Minibinder design against an archaeal kanamycin nucleotidyltransferase C-terminal domain-containing protein

A loop tyrosine, flanked by arginines on one side and by valine and leucine on the other, marks the site on this archaeal kanamycin nucleotidyltransferase C-terminal domain-containing protein. The target sequence may represent just one domain. All structures were computed, and all outcomes came from evaluating those modelled interfaces rather than from measurement.

Target: MAEKLEKAVAENDRADFTEELRWAAETVTESLAAVRNAHLKRDQRDLRTRAFYMAWDTARVVFLYNRRYVLTTSWFWKQLFECRDQPRGFRKLVDVVAGFEKSTDSELLDAAEELWRETILMVERRGISLESKDISV

Starting binder, the first lead: MEISEIIAFFLRLEDSPSAEADFEFLPRFNPPPKKVYRIIFEAYREYKETGDSSAFEEVRRVLRRLLRRR

Co-folded model of the target and the binder:
């Protein structure tokens, strides 16, 4: 057990998280597509559900970008907003997209679009190439 | 950020009222340390299901040693 645990820690210390970060960013793009589709269908429950999932996917990008591990689920949002590097306007955008603040469906979509844009810009500034499919509705 | 924060957290695990939920969630969300979580979780689960803490205490000793080296 001790050797197994020591080896696992050493493997993590050598890990390169670039692929995980790329995948997480691509997942945000897919989540935005789901938000757009729910808005077009005027399915308000689906819209709010998909937007929350998108905020969650964006949180994963930010944690990976900052190489910050979630220590406990009770601290998820606290740890997220304490990250050094964040998309521009991140706190306000997440509060709208995740549903912590009231918004119209149009305000929610606008916030989701901006959250996606700023998240992608942050990731691309690190030199990571994103090969997302075109977002379509 | 290095795995040191996760190691320090697990050394204080008995102080976390949400530990079981965290052991189910965190390996799915934080995939890079999956093997580390699995080893620790199995020892913690044995302790909670059987009352035998010997494997969990061994994990804690190893983690303390690893943390001191950093």
């Amino acid at each position: 057990m001790a050797e197994k645990l020591e080896k696992a820690v050493a493997e993590n210390d050598r890990a390169d998280f670039t692929e995980e970060l790329r995948w997480a960013a691509e997942t945000v793009t897919e989540s935005l597509a789901a938000v757009r589709n729910a808005h077009l269908k005027r399915d308000q429950r689906d819209l709010r559900t998909r937007a929350f999932y998108m905020a969650w996917d964006t949180a994963r990008v930010v944690f990976l970008y900052n190489r910050r591990y979630v220590l406990t689920t009770s601290w998820f949002w606290k740890q997220l907003f304490e990250c050094r590097d964040q998309p521009r306007g991140f706190r306000k955008l997440v509060d709208v997209v995740a549903g912590f603040e009231k918004s119209t469906d149009s305000e929610l979509l606008d916030a989701a679009e901006e959250l996606w844009r700023e998240t992608i810009l942050m990731v691309e500034r690190r030199g990571i190439s994103l090969e997302s499919k075109d977002i379509s509705v | 950020m290095e795995i040191s924060e996760i190691i320090a957290f697990f050394l204080r695990l008995e102080d976390s009222p949400s530990a079981e939920a965290d052991f189910e969630f965190l390996p799915r969300f934080n995939p890079p340390p999956k093997k580390v979580y699995r080893i620790i979780f199995e020892a913690y689960r044995e302790y909670k299901e059987t009352g035998d803490s010997s494997a969990f205490e061994e994990v804690r000793r190893v983690l303390r040693r690893l943390l001191r080296r950093r």

That tyrosine was the target's Tyr69. The 70-residue binder laid its first two helices against this loop and the nearby Trp56 and Phe76, while its third and fourth covered the target's N-terminal helix. Every change below was made in the binder, and each mutant was built from and compared with the current lead.

Mutant 1. Phe25His + Val36Leu + Leu63Ile reduced predicted binding. In the lead, Phe25 rested on the target's Trp56 and Thr73, Val36 on its Ala8 and Val9, and Leu63 on its Leu5. No reliable bound structure emerged. A more polar ring or the reshaped aliphatic side chains may have fitted poorly.

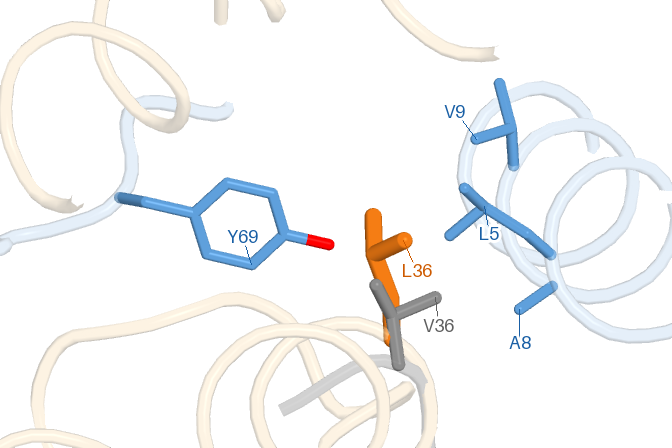
Val36Leu is shown beside target Leu5, Ala8, Val9 and Tyr69, with the old side chain gray, the new one orange and target residues blue. Each close-up shows one of several predicted models, with close polar atoms joined by dashes; the discussion ignores those that don't recur across predictions.

Mutant 2. With Val62Tyr, computed binding went down. The valine in helix 4 had sat against the target's Ala2 and Leu5, and the mutant could not be placed with confidence. A tyrosine ring was probably too large for this meeting of helices.

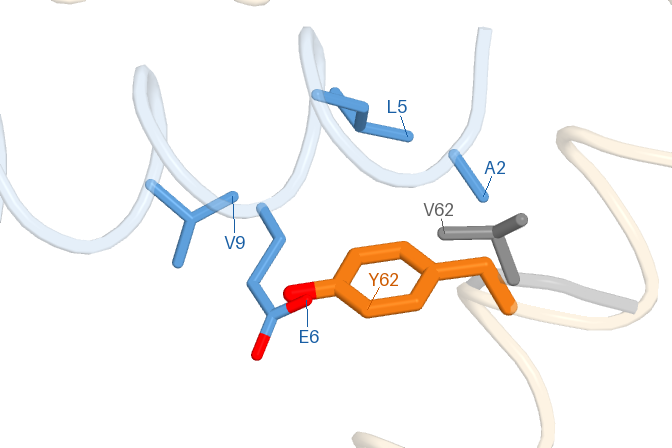
Val62Tyr is shown with target Ala2, Leu5, Glu6 and Val9.

Mutant 3. Ser18Asn + Pro33Ile + Glu58Asp left predicted binding essentially unchanged. Ser18 had only grazed the target's Thr72, whereas Asn18 hydrogen-bonded to its Ser74. Ile33 kept the proline's contact with target Asn12, added a backbone hydrogen bond there and reached Tyr69. The shorter Asp58 lost hold of the target's Met1, so gains and losses may have cancelled.

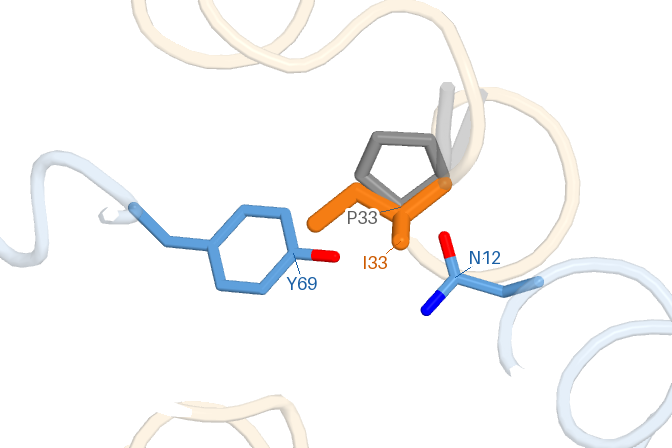
Pro33Ile is shown with target Asn12 and Tyr69.

Mutant 4. Asn30Trp was predicted to be tolerated, without gain. The loop asparagine had touched target Tyr69 and hydrogen-bonded to the backbone of Val70. Tryptophan spread across the target's Arg68, Tyr69 and Val70 but gave up that bond, and binder Ile3 left target Asn12. Wider coverage apparently just offset these losses.

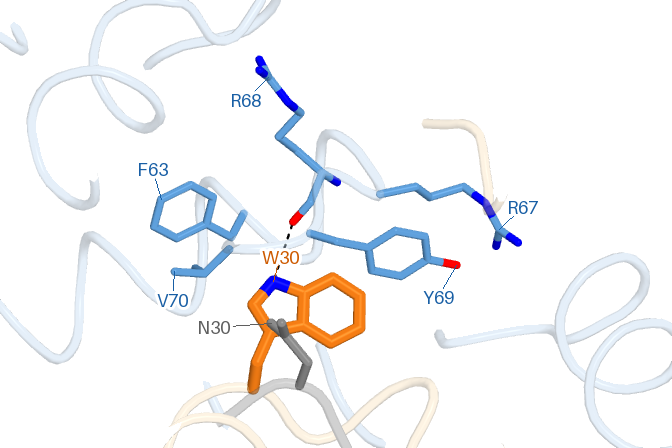
Asn30Trp is shown with target Phe63, Arg67, Arg68, Tyr69 and Val70.

Mutant 5. Asp22Leu + Phe29Met + Leu63Lys was computed to be unfavorable. Asp22 had hydrogen-bonded to the target's Thr72 and Thr73, and Phe29 had lain among its Trp56, Arg60, Phe63, Val70 and Phe76. Lys63 put a charge where leucine had met target Leu5. With no dependable model of the complex, the responsible change remained unknown.

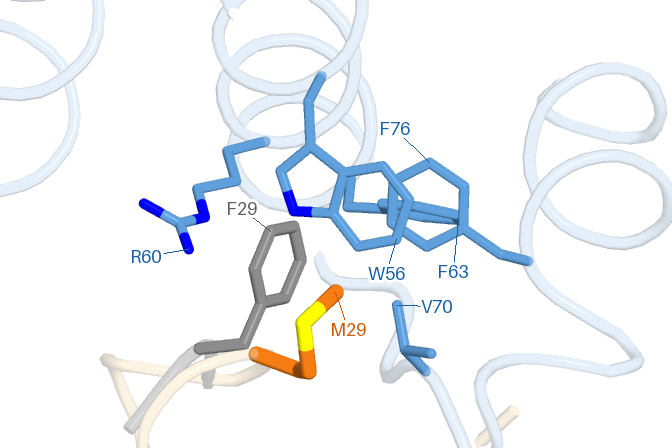
Phe29Met is shown with target Trp56, Arg60, Phe63, Val70 and Phe76.

Mutant 6. The modelled interaction got weaker with Lys35Arg + Val59Phe + Arg70Lys, and the binder's placement became uncertain. Lys35 and Arg70 had formed salt bridges with the target's Glu11 and Asp13, while Val59 touched its Met1 and Leu5. Both charges were retained, so altered reach or crowding by phenylalanine may have been the cause.

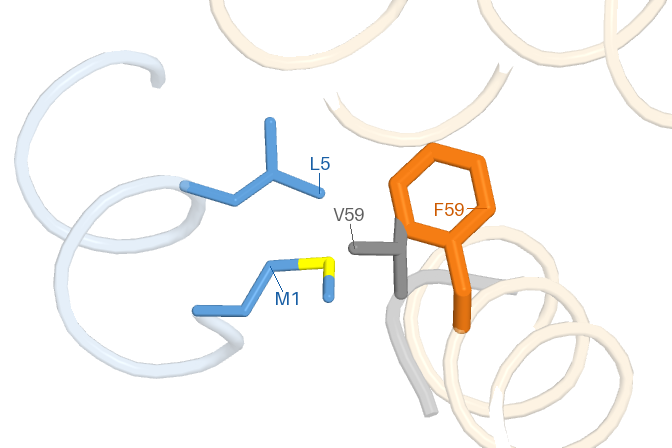
Val59Phe is shown with target Met1 and Leu5.

Mutant 7. Arg65Lys made no appreciable difference to predicted binding. Lysine preserved the salt bridge from helix 4 to the target's Glu6, suggesting that either positive side chain could serve here.

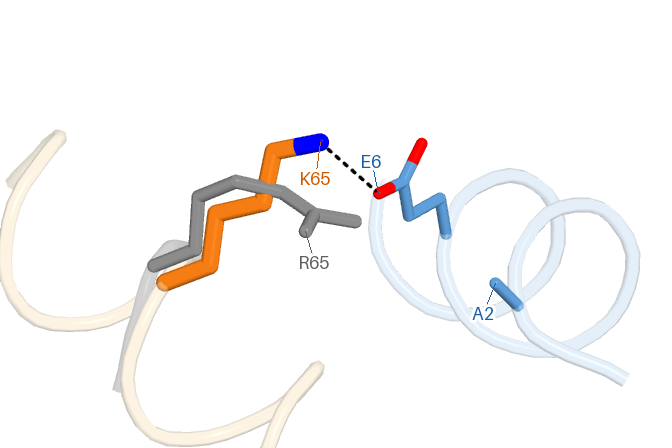
Arg65Lys is shown with target Ala2 and Glu6.

Mutant 8. After Phe29Tyr, computed binding stayed about level. The ring retained its place among the target's Trp56, Arg60, Phe63, Val70 and Phe76, and gained a hydrogen bond to the Arg60 backbone. Binder Ile3 slipped off target Asn12. The pocket seemed to accept a hydroxyl without rewarding it.

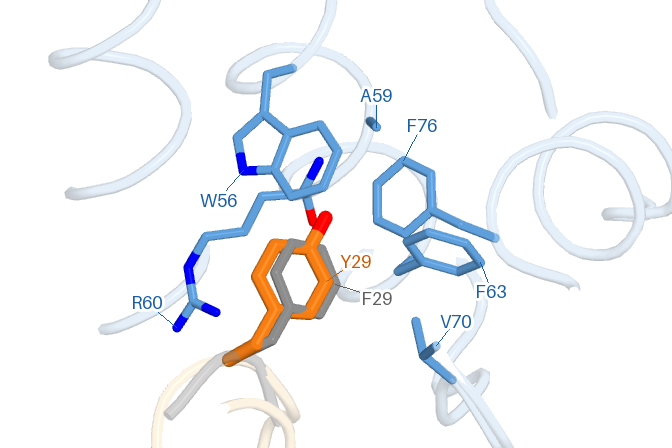
Phe29Tyr is shown with target Trp56, Ala59, Arg60, Phe63, Val70 and Phe76.

Mutant 9. Leu66Tyr was predicted to be damaging. The leucine had fitted against the target's Glu6 and Val9, and tyrosine yielded no trustworthy complex. As at position 62, this face of helix 4 seemed to have little room for a rigid ring.

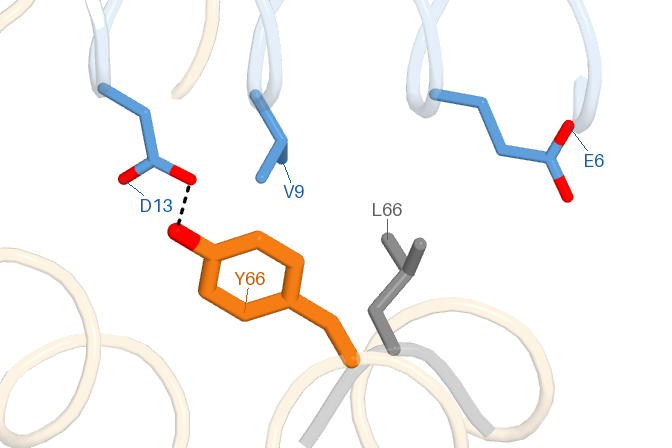
Leu66Tyr is shown with target Glu6, Val9 and Asp13.

Mutant 10. Predicted binding was reduced by Ile3Gln + Ile6Phe + Val59Trp. The isoleucines of helix 1 had met the target's Asn12, Tyr69 and Leu71, and Val59 its Met1 and Leu5. The binding mode was unresolved. A ring at 59 had now featured in two weaker mutants, though never alone.

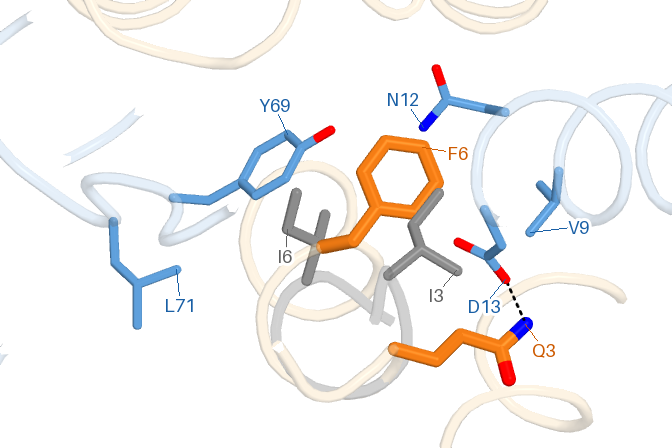
Ile3Gln + Ile6Phe is shown with target Val9, Asn12, Asp13, Tyr69 and Leu71.

Mutant 11. Phe29Ile + Pro31Asp + Pro32Tyr was computed to be neutral. Ile29 held the target's Trp56, Val70 and Phe76 but lost Arg60 and Phe63. Asp31 formed a salt bridge with target Arg60 where proline had made no lasting contact, and Tyr32 exchanged the target's Phe17 for Asn12, Ala15 and Tyr69. The new loop contacts may have compensated for the smaller residue at 29.

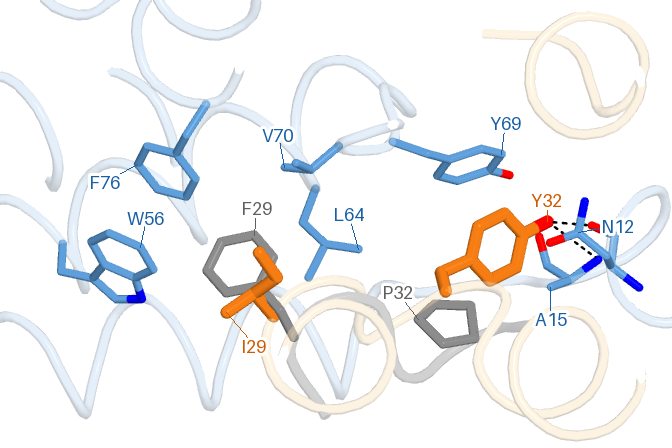
Phe29Ile + Pro32Tyr is shown with target Asn12, Ala15, Trp56, Leu64, Tyr69, Val70 and Phe76.

Mutant 12. Pro33Ala improved predicted binding and became the current lead. Proline had leaned on the target's Asn12, whereas alanine settled against Tyr69, and binder Leu26 gained target Thr72. A small, less constrained residue may have let the loop seat better. Isoleucine had also reached Tyr69 without a net gain, though alongside other changes.

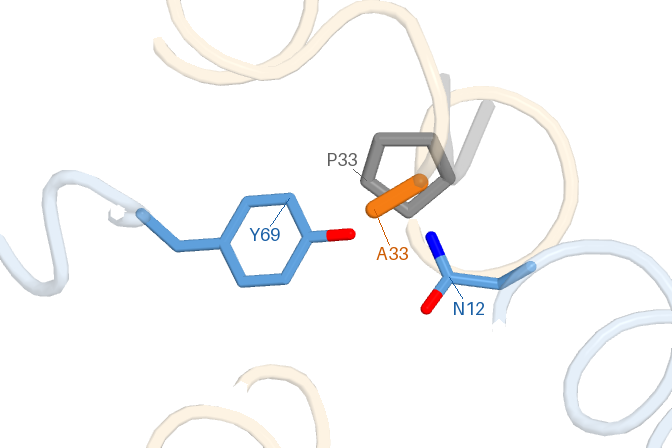
Pro33Ala is shown with target Asn12 and Tyr69.

Mutant 13. Computed binding went down with Ile6Glu + Leu26Phe + Glu42Tyr + Arg70Val. Glu6 lost the isoleucine's contact with target Tyr69, Phe26 traded target Val70 for Leu71, and Tyr42 found no stable partner. Val70 of the binder could not keep the salt bridge to target Asp13. The binder shifted, also breaking the pair between its Glu5 and target Arg68, so no single change could be blamed.

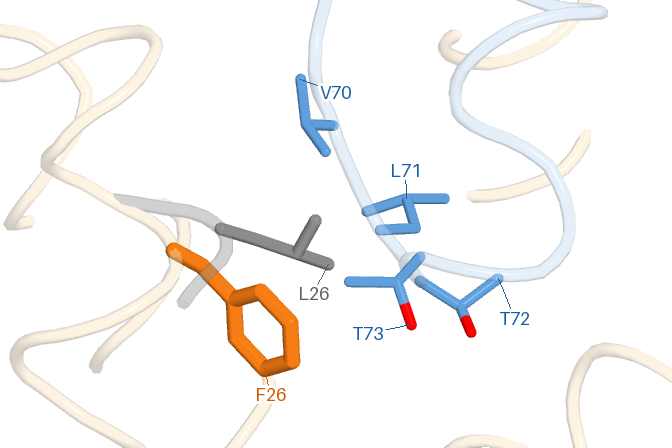
Leu26Phe is shown with target Val70, Leu71, Thr72 and Thr73.

Mutant 14. Glu2Gly + Glu24Arg + Leu26Met + Phe29Met was computed to be favorable, and all four changes were carried forward. Met26 added the target's Leu71 to Val70 and Thr72, while Met29 kept its Trp56, Val70 and Phe76 but released Arg60. Positions 2 and 24 made little or no contact before or after. Flexible methionines may have suited this uneven nonpolar surface, but removing acidic side chains could also have helped against an acid-rich target. Met29 was evidently acceptable here, despite its presence in mutant 5.

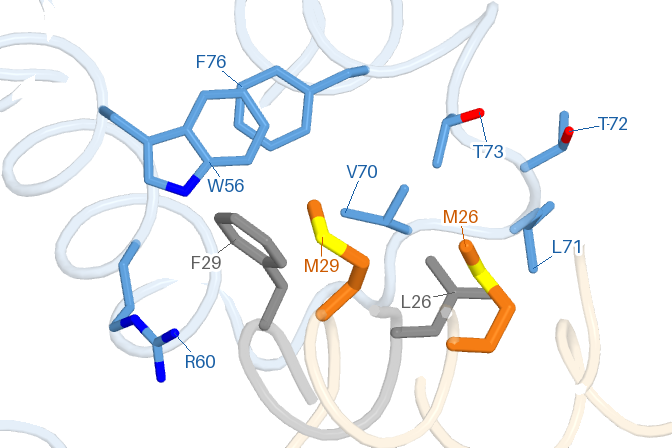
Phe29Met + Leu26Met is shown with target Trp56, Arg60, Val70, Leu71, Thr72, Thr73 and Phe76.

Mutant 15. Asp22His made the modelled interaction stronger and was kept. Aspartate had touched and hydrogen-bonded to target Thr72, whereas histidine bonded to the backbone of Leu71. Its ring can donate a hydrogen bond to a carbonyl, which a charged aspartate cannot. Elsewhere, binder Ile7 reached target Val9 and binder Glu42 paired with target Lys4, so some benefit may have been indirect.

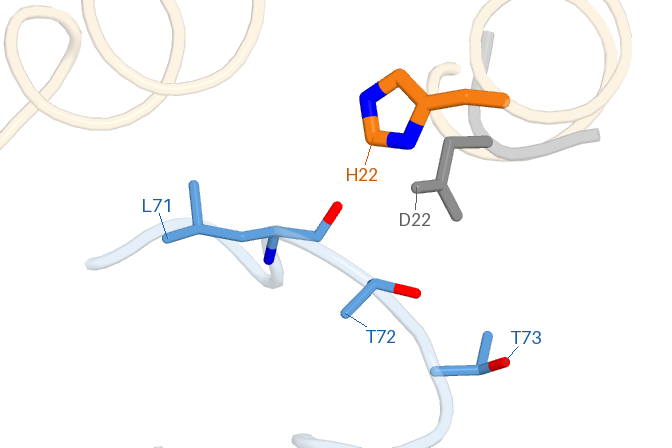
Asp22His is shown with target Leu71, Thr72 and Thr73.

Mutant 16. With Ile6Met + Phe23Leu + Tyr44Leu, computed binding went up, and this became the current lead. Met6 lay on the target's Tyr69 as isoleucine had, while positions 23 and 44 had no persistent target contact in either form. The contacts did not explain the gain.

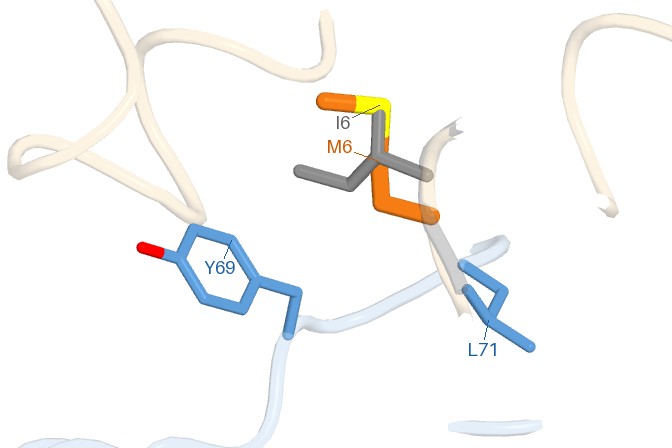
Ile6Met is shown with target Tyr69 and Leu71.

Mutant 17. Arg70Gln was predicted to be severely damaging. The binder's terminal arginine had paired with target Asp13, but neutral glutamine held nothing consistently. The binder moved, making some new contacts while its Ile3 left the target's Asn12 and Tyr69 and its Phe9 left Trp75. The salt bridge probably helped fix the whole orientation.

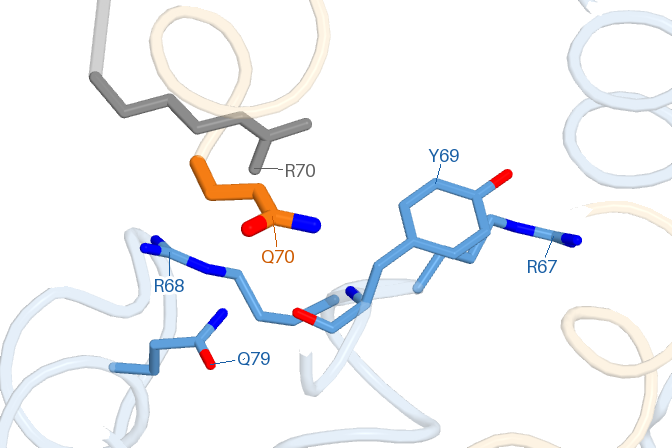
Arg70Gln is shown with target Arg67, Arg68, Tyr69 and Gln79, the old binder laid onto the new pose.

Mutant 18. Predicted binding was sharply reduced by His22Asn + Arg65Phe + Leu66Phe + Arg69Tyr, which gave no credible bound arrangement. His22 had bonded to the target's Leu71 backbone. Arg65 had paired with target Glu6, which Arg69 only brushed, and Leu66 had covered Glu6 and Val9. Replacing positive charges with rings beside an acidic helix was a plausible cause, and Phe66 echoed mutant 9.

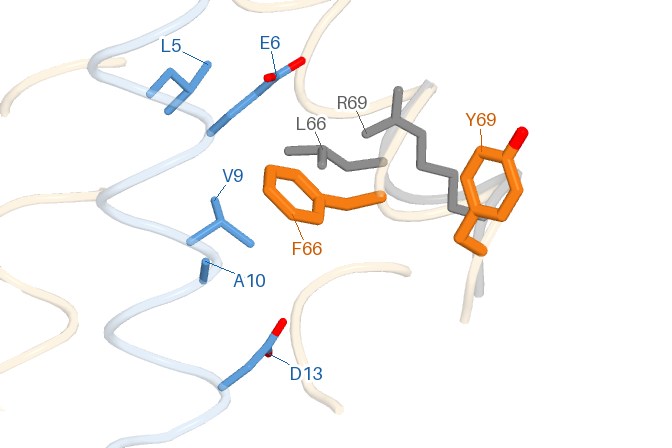
Leu66Phe + Arg69Tyr is shown with target Leu5, Glu6, Val9, Ala10 and Asp13, the mutant laid onto the earlier design's pose.

The best design was mutant 16, carrying Glu2Gly + Ile6Met + Asp22His + Phe23Leu + Glu24Arg + Leu26Met + Phe29Met + Pro33Ala + Tyr44Leu. Its interface was confidently modelled, and its predicted binding was far better than that of the starting binder.

Final binder: MGISEMIAFFLRLEDSPSAEAHLRFMPRMNPPAKKVYRIIFEALREYKETGDSSAFEEVRRVLRRLLRRR

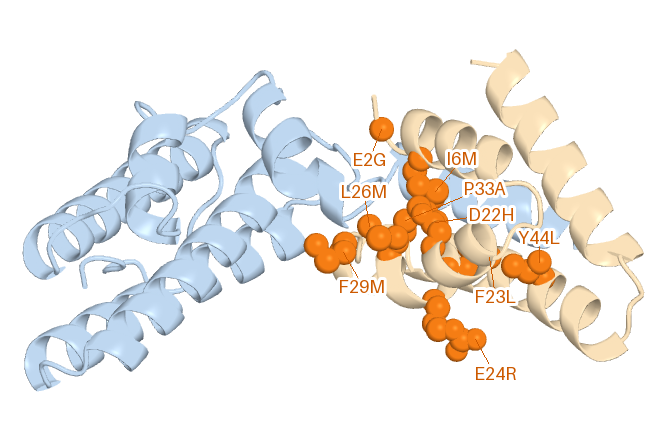
The final complex is shown with the target pale blue, the binder pale orange and side chains that differ from the start as orange spheres.

Along the target's N-terminal helix, the predictions favored aliphatic side chains at binder positions 36, 39, 59, 62, 63 and 66, covering target Leu5, Ala8 and Val9. Charged partners bordered this strip: binder Lys35 for target Glu11, Glu42 for Lys4, arginine or lysine at 65 for Glu6, and Arg70 for Asp13.

Around the target's Tyr69 loop, they favored alanine at binder position 33 and histidine at 22, each supported by a single change. Methionines at 6, 26 and 29 supplied nonpolar cover, though each arrived with other changes. Position 29 accepted several largely hydrophobic side chains against target Trp56, Val70 and Phe76.

The predictions argued most clearly against tyrosine at binder positions 62 and 66 and against giving up Arg70. Aromatic rings at 59 were also suspect, on less direct evidence.